# Mutating a minibinder against a Rieske domain-containing protein

The target was a Rieske domain-containing protein from Alphaproteobacteria, or possibly a single domain of it. Its binding site combined a largely hydrophobic stretch of strands with a neighboring patch of charged and polar residues.

Target sequence: MTGTAFRALAKASQFSEGAMIAVAGGHGADVLLARVEGEWFAVSNLCSHLRAELHRGTLSGHRLACPLHGGAFDIRNGAPIAGPVCRPIETYPVRLRGDAVEVAVPEQAAQQPGFEW

Starting minibinder, 70 residues: DEYFYPEKVKVKLNDGSYPELNIYVRRLEGDRYEVEVYTPSGIVYKIVLRAPSGIEEIVRQAIDIVKALQ

Modelled complex:
Amino acid sequence: MTGTAFRALAKASQFSEGAMIAVAGGHGADVLLARVEGEWFAVSNLCSHLRAELHRGTLSGHRLACPLHGGAFDIRNGAPIAGPVCRPIETYPVRLRGDAVEVAVPEQAAQQPGFEW
Amino acid sequence: DEYFYPEKVKVKLNDGSYPELNIYVRRLEGDRYEVEVYTPSGIVYKIVLRAPSGIEEIVRQAIDIVKALQ
């Protein structure tokens, strides 16, 4: 976490319980923010299998279901909890500073999807 | 799924800038709509809305996301 700065990615008052917002570019990773039971969680928006975008999936309690193949993760810690996935997704520190939802994202997570042209 | 025509909206931000946002709205299954907001700086916001009251609400929420981070 050395050298990683918290950045405001969302305004908490704009989102109700169960909301998800993905933020990409500018700060590194494609980050999914979710509000569950009054708390905010930040994880990679890319599923560990086939890199499906998780904001299109479903959030039920702390269970985040991938839209592509039925895999699911525990949003609190990124751990796989259902389906064919066996590797966790990254999680990021998140805090509220006033109304700002701030997330600390490591700089090396900013790289493109891995194809070269 | 059907794609909604892209909306281009100039938004005055608190820093005095007036960027043009590209807002893409796509209907998903049921009453879910995906909204992607592309900013000139390269930051992209992505949300899924459930049962929005109409296209005007969707665009307003997209603009509000960008404005809130000023």

All structures and binding outcomes were computed rather than measured. Each round added mutations to the template, the best binder so far. Residues belong to the binder unless labeled as the target's.

## The paired strand and its flanks

Round 1 introduced K46Q and I47K into strand 4, which paired with a target strand. K46 had formed a backbone hydrogen bond with target A22, packed against target A22 and H55, and made salt bridges with target D30 and E53. I47 had rested on target I21.

This binder was predicted to underperform the template by a wide margin. It could not be placed reliably on the target, probably because it had lost a complementary charge, a hydrophobic contact, or both.

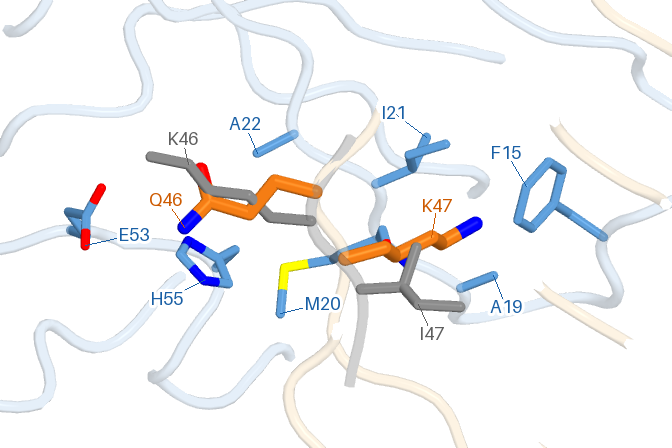
K46Q and I47K overlaid on the template's pose, with old side chains in gray, new ones in orange, and target residues, including I21, A22, E53 and H55, in blue. In every panel, a dashed line is a polar contact in that particular model; the description keeps to bonds found in a majority of the models.

Round 2 combined E34D in strand 3 with A68G in the helix. E34 had hydrogen-bonded to target H55 and met target R56 through packing and a salt bridge, while A68 had touched target K11 and Q14.

The predicted change in binding was an increase, and both mutations entered the template. D34 kept the hydrogen bond and packing, although it lay near the like charge of target E53. The G68 backbone hydrogen-bonded to target K11, which L69 now also touched. Smaller residues may have allowed a closer fit, but their effects were not separated.

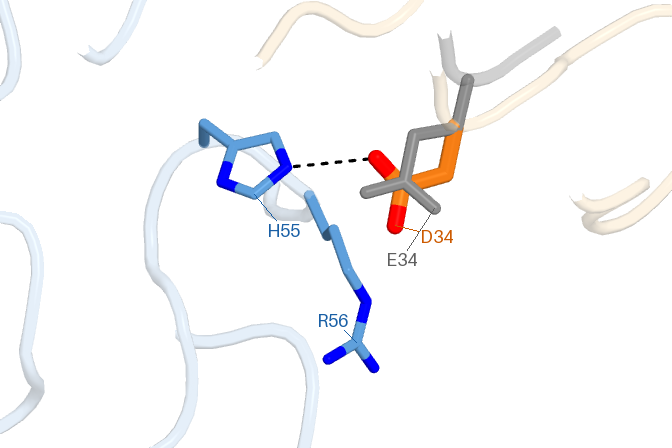
E34D beside target H55 and R56.

Round 3 tested R32Y in strand 3 with V44A and K46R in strand 4. R32 had hydrogen-bonded to the backbone of target R56, V44 had paired backbone to backbone with target A24, and K46 had bridged target D30 and E53.

The set was predicted to be strongly unfavorable for binding. Y32 made no lasting contact and L69 lost target K11, whereas A44 and R46 preserved the strand pairing and R46 the salt bridges. Loss of the R32 hydrogen bond was one plausible cause, and another was that R46 did not pack against target A22.

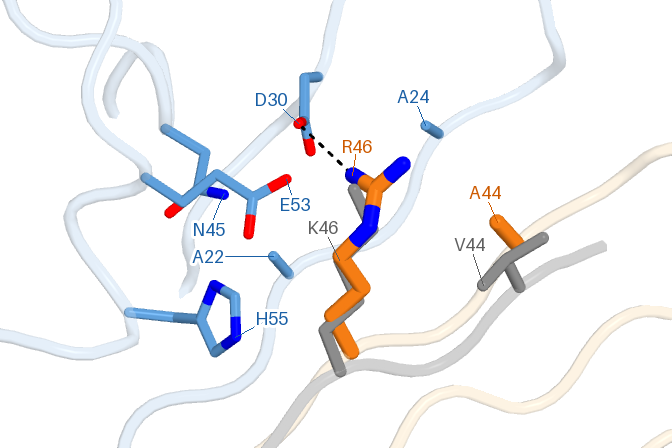
K46R and V44A with target A22, A24, D30, E53 and H55.

Round 4 paired Y45F in strand 4 with G68L in the helix. Y45 had lain against target V23, and G68 had hydrogen-bonded to target K11.

The resulting binder was predicted to fall far short of the template. F45 shifted to target I21, and L68 leaned on target Q14. The V44 backbone bond to target A24 disappeared, as did the L69 contact with target K11. Either the added bulk in the helix or the missing tyrosine hydroxyl could have displaced the binder.

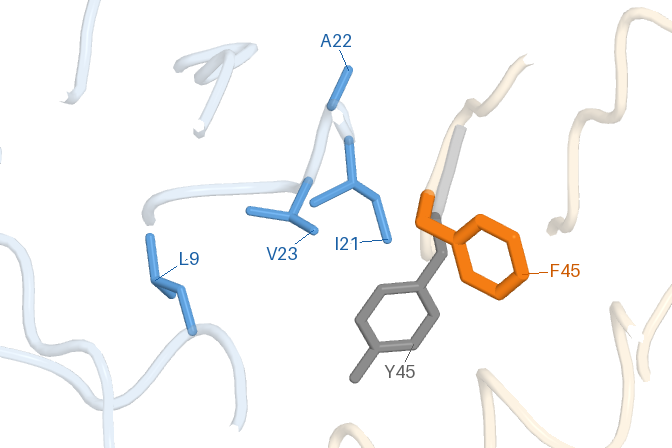
Y45F among target L9, I21, A22 and V23.

## The polar patch and the interface edges

Round 5 made N14S and D34Y. The loop residue N14 had no stable partner on the target, while D34 had engaged target H55 and R56.

Computed binding showed a large decrease, and no dependable complex emerged. An aromatic ring was probably too large for the polar site that aspartate had occupied, although N14S could not be excluded as a cause.

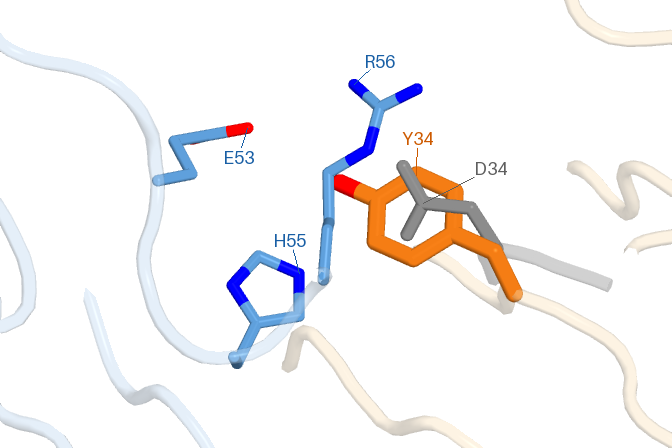
D34Y near target E53, H55 and R56.

Round 6 introduced I23V in strand 2 and V48P in strand 4. I23 had made no consistent target contact, and V48 had packed against target H55 and R56.

The pair was predicted to be favorable for binding and was carried forward. V23 remained out of contact, while P48 settled against target M20. L28 gained packing on target R56, R32 hydrogen-bonded to the backbone of target G57, and D34 moved its packing from target R56 to H55. Proline's compact nonpolar ring may have suited the methionine and reseated the sheet, though it was not tested alone.

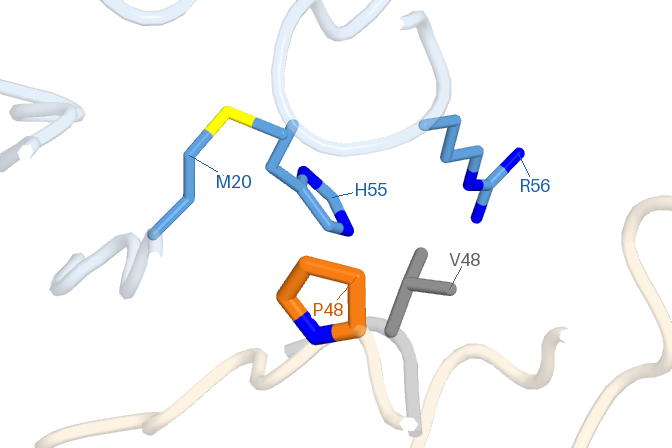
V48P with target M20, H55 and R56.

Round 7 combined E29L in strand 2 with L69E near the helix end. E29 had only grazed target T58, whereas L69 had packed against target L9 and A10.

This binder was expected to bind far more weakly than the template, and its placement was uncertain. Putting a carboxylate against two nonpolar residues was a likely penalty, with E29L possibly adding to it.

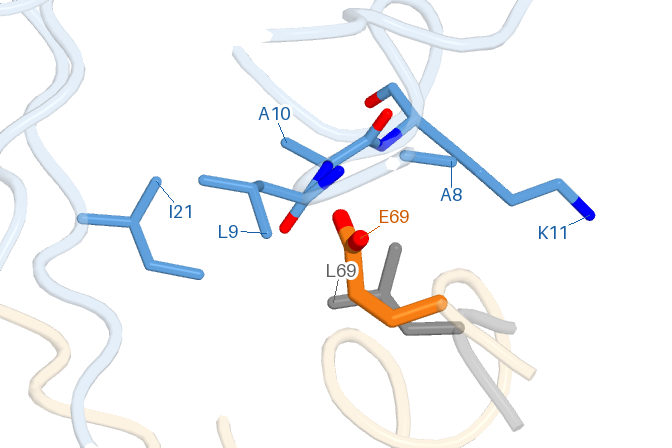
L69E overlaid on the template's pose, near target L9, A10, K11 and I21.

Round 8 tested R26H in strand 2 with D34N. R26 had packed against target R56 despite their shared positive charge. In this template, D34 had a salt bridge to target R56, plus packing and a hydrogen bond with target H55.

Predicted binding was essentially unchanged, so the template was retained. H26 only brushed target R56, and N34 kept just the hydrogen bond. A short polar side chain at position 34 may have mattered more than its charge, or reduced repulsion at position 26 may have offset the lost salt bridge.

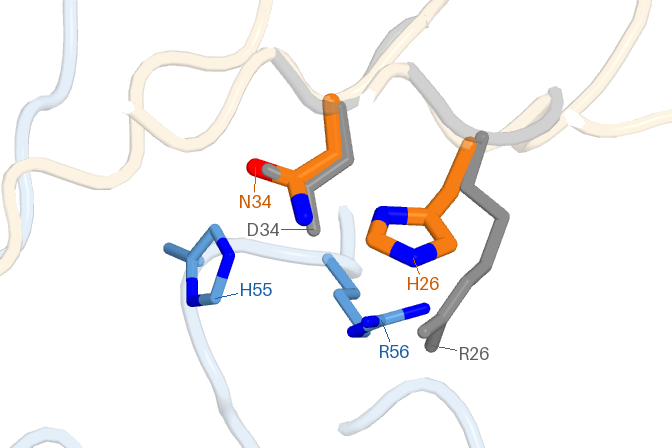
D34N and R26H beside target H55 and R56.

Round 9 brought together E29A, the reversion D34E, and I65M in the helix. E29 had lightly touched target T58, D34 had held target H55 and R56, and I65 had rested on target Q14 and F15.

The combination was modelled as highly unfavorable for binding and gave no trustworthy arrangement. Longer side chains at positions 34 and 65 may have fitted poorly, but the responsible mutation could not be identified.

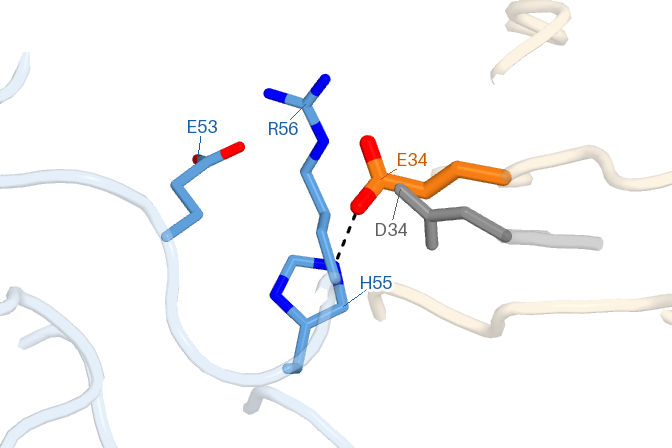
D34E near target E53, H55 and R56.

## The sheet face, helix and outlying loops

Round 10 made R26E and K46V. R26 had sat against target R56, and K46 had reached the acidic target residues D30 and E53.

The binder with these mutations was predicted to trail the template by a large margin and had no well-defined binding position. Although E26 might have attracted target R56, valine could not replace lysine's salt bridges. Both changes also made the sheet more negative near the target's acids.

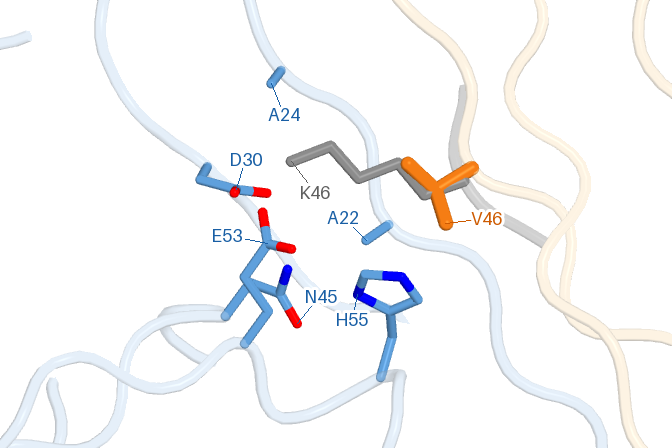
K46V overlaid on the template's pose, with target A22, D30, E53 and H55.

Round 11 paired E29K with I43M in strand 4. Both original residues had made only glancing contacts, E29 with target T58 and I43 with target V23, A24 and G25.

The computed effect on binding was a steep decrease, with no reliable docking. Such faint contacts did not explain so large a loss.

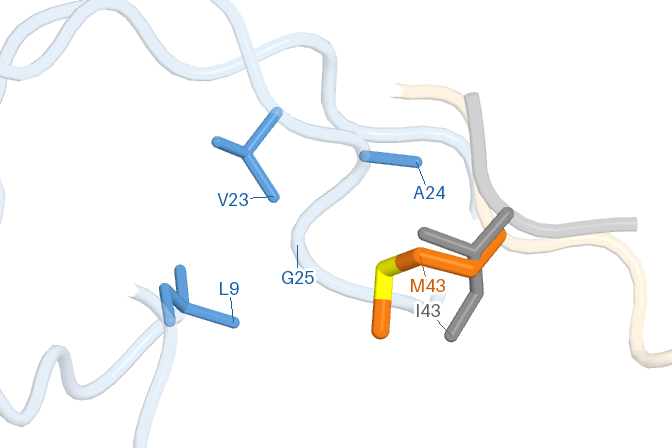
I43M beside target L9, V23, A24 and G25.

Round 12 introduced D1H and Y18E in loops and D64E in the helix. Neither loop residue had contacted the target consistently, while D64 had formed a backbone hydrogen bond with target Q14.

The three mutations were predicted to favor binding and joined the template. E64 kept the same bond, and H1 and E18 stayed off the interface, so the contacts offered no reason for the gain.

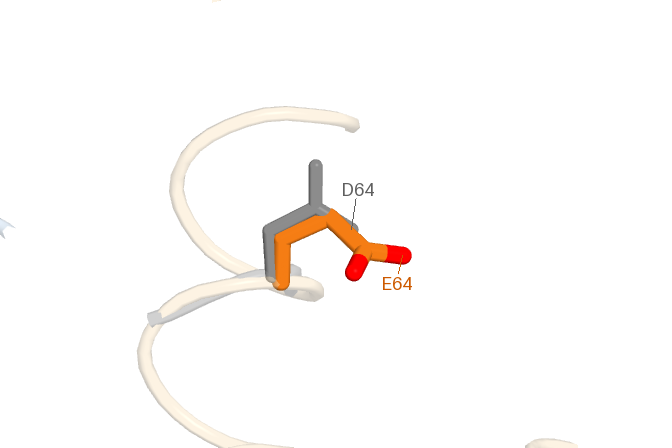
D64E, with no target residue near enough to be drawn.

Round 13 tested R26Q, V44H and I65V. R26 had packed against target R56, V44 had paired with target A24, and I65 had touched target Q14 and F15.

This binder was predicted to underperform the template substantially. Q26 hydrogen-bonded to target R56 and H44 added packing on target A24, but neither V65 nor E64 contacted target Q14. A looser helix may have outweighed the new contacts, or histidine may have supported the strand less well than valine.

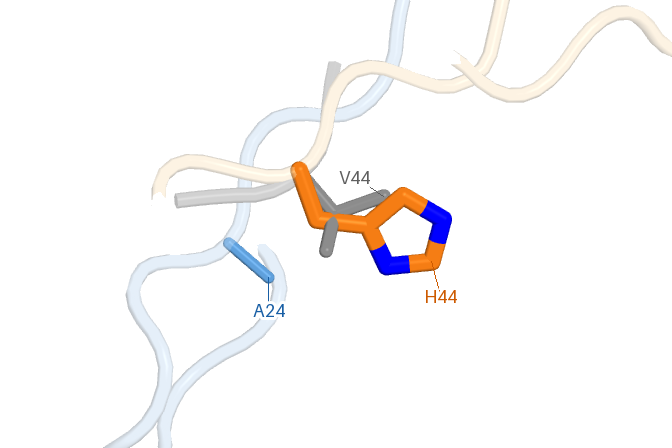
V44H next to target A24.

Round 14 made P19I in a loop and N22A in strand 2. Neither original residue had a persistent target contact.

Predicted binding showed no appreciable change, and the mutations were not kept. The new residues also lay outside the interface, which probably explained why they were tolerated.

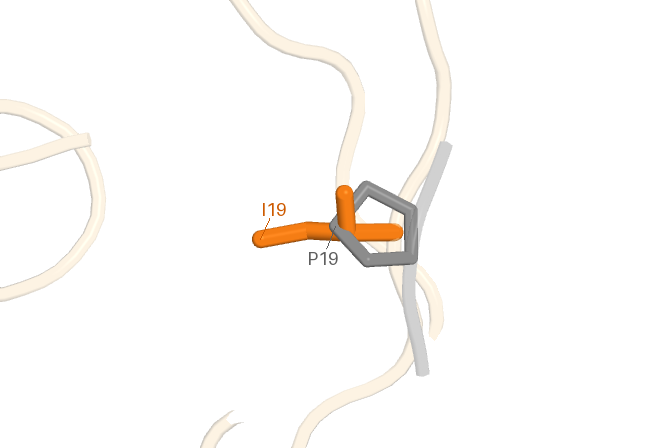
P19I, with no target residue within drawing distance.

Round 15 combined R26F with D34E. Both original residues had contacted target R56, and D34 had also engaged target H55.

The pair was computed to be very unfavorable for binding. F26 scarcely reached target R56, and I65 lost target Q14, although E34 preserved the hydrogen bond and salt bridge. Glutamate's extra length may have shifted the binder, consistent with rounds 2 and 9, but R26F could also have contributed.

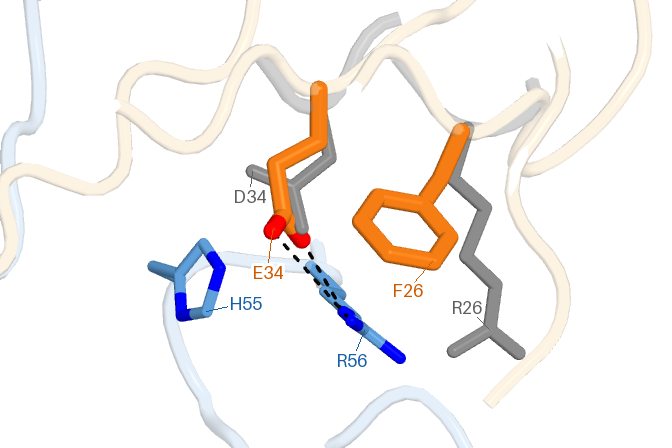
D34E and R26F with target H55 and R56.

Round 16 introduced Y45D and K46R. Y45 had covered target V23, and K46 had contacted target A22, D30, E53 and H55.

The binder carrying both was predicted to be much weaker than the template, and no convincing complex formed. Aspartate was probably a poor partner for a nonpolar valine, and arginine may have fitted less well than lysine despite having the same charge.

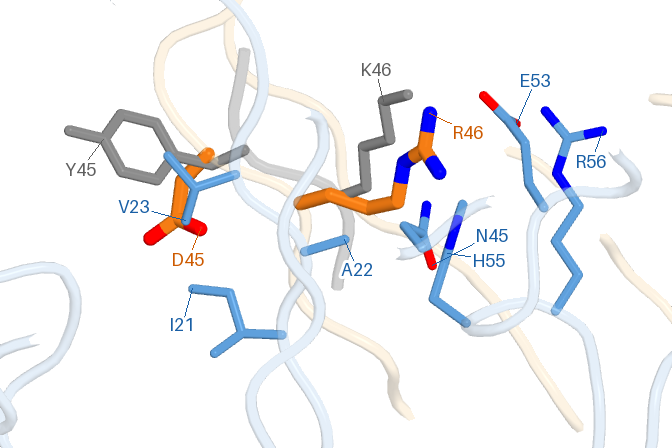
K46R and Y45D overlaid on the template's pose, near target I21, A22, V23, E53 and H55.

## The whole interface

The best design came from round 12 and carried D1H, Y18E, I23V, E34D, V48P, D64E and A68G. Its interface was modelled with confidence, and its predicted binding far exceeded that of the starting design.

Final sequence: HEYFYPEKVKVKLNDGSEPELNVYVRRLEGDRYDVEVYTPSGIVYKIPLRAPSGIEEIVRQAIEIVKGLQ

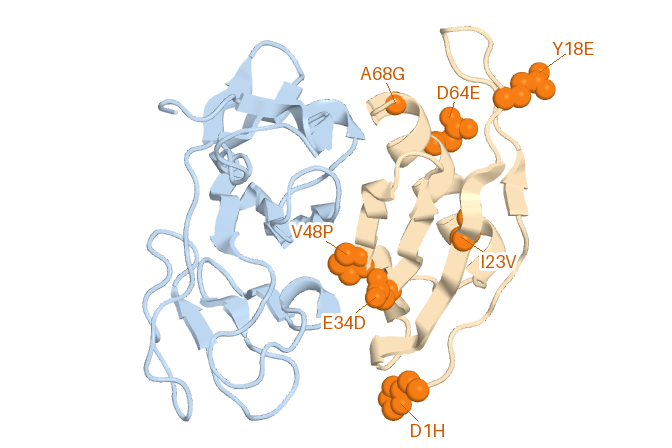
The final complex, with the target in pale blue, the binder in pale orange, and side chains that differ from the start as orange spheres.

The predictions favored a binder strand paired through V44 and K46 with target A24 and A22, with the lysine bridging target D30 and E53. Nonpolar surfaces on Y45, I47 and P48 covered target V23, I21 and M20. In the helix, they favored hydrophobic I65 against target Q14 and F15, hydrophobic L69 against target L9 and A10, and a minimal residue at position 68. Around target H55, R56 and G57, they favored a short hydrogen-bonding side chain at position 34, supported by R26, L28, R32 and E36.

The predictions argued against replacing K46 even with arginine, placing charges at positions 45, 47 or 69, and enlarging positions 34 or 68. Variants that replaced E29, R32, V44 or I65 also fared poorly. Because every round changed several residues, these preferences remained inferences from combined mutations.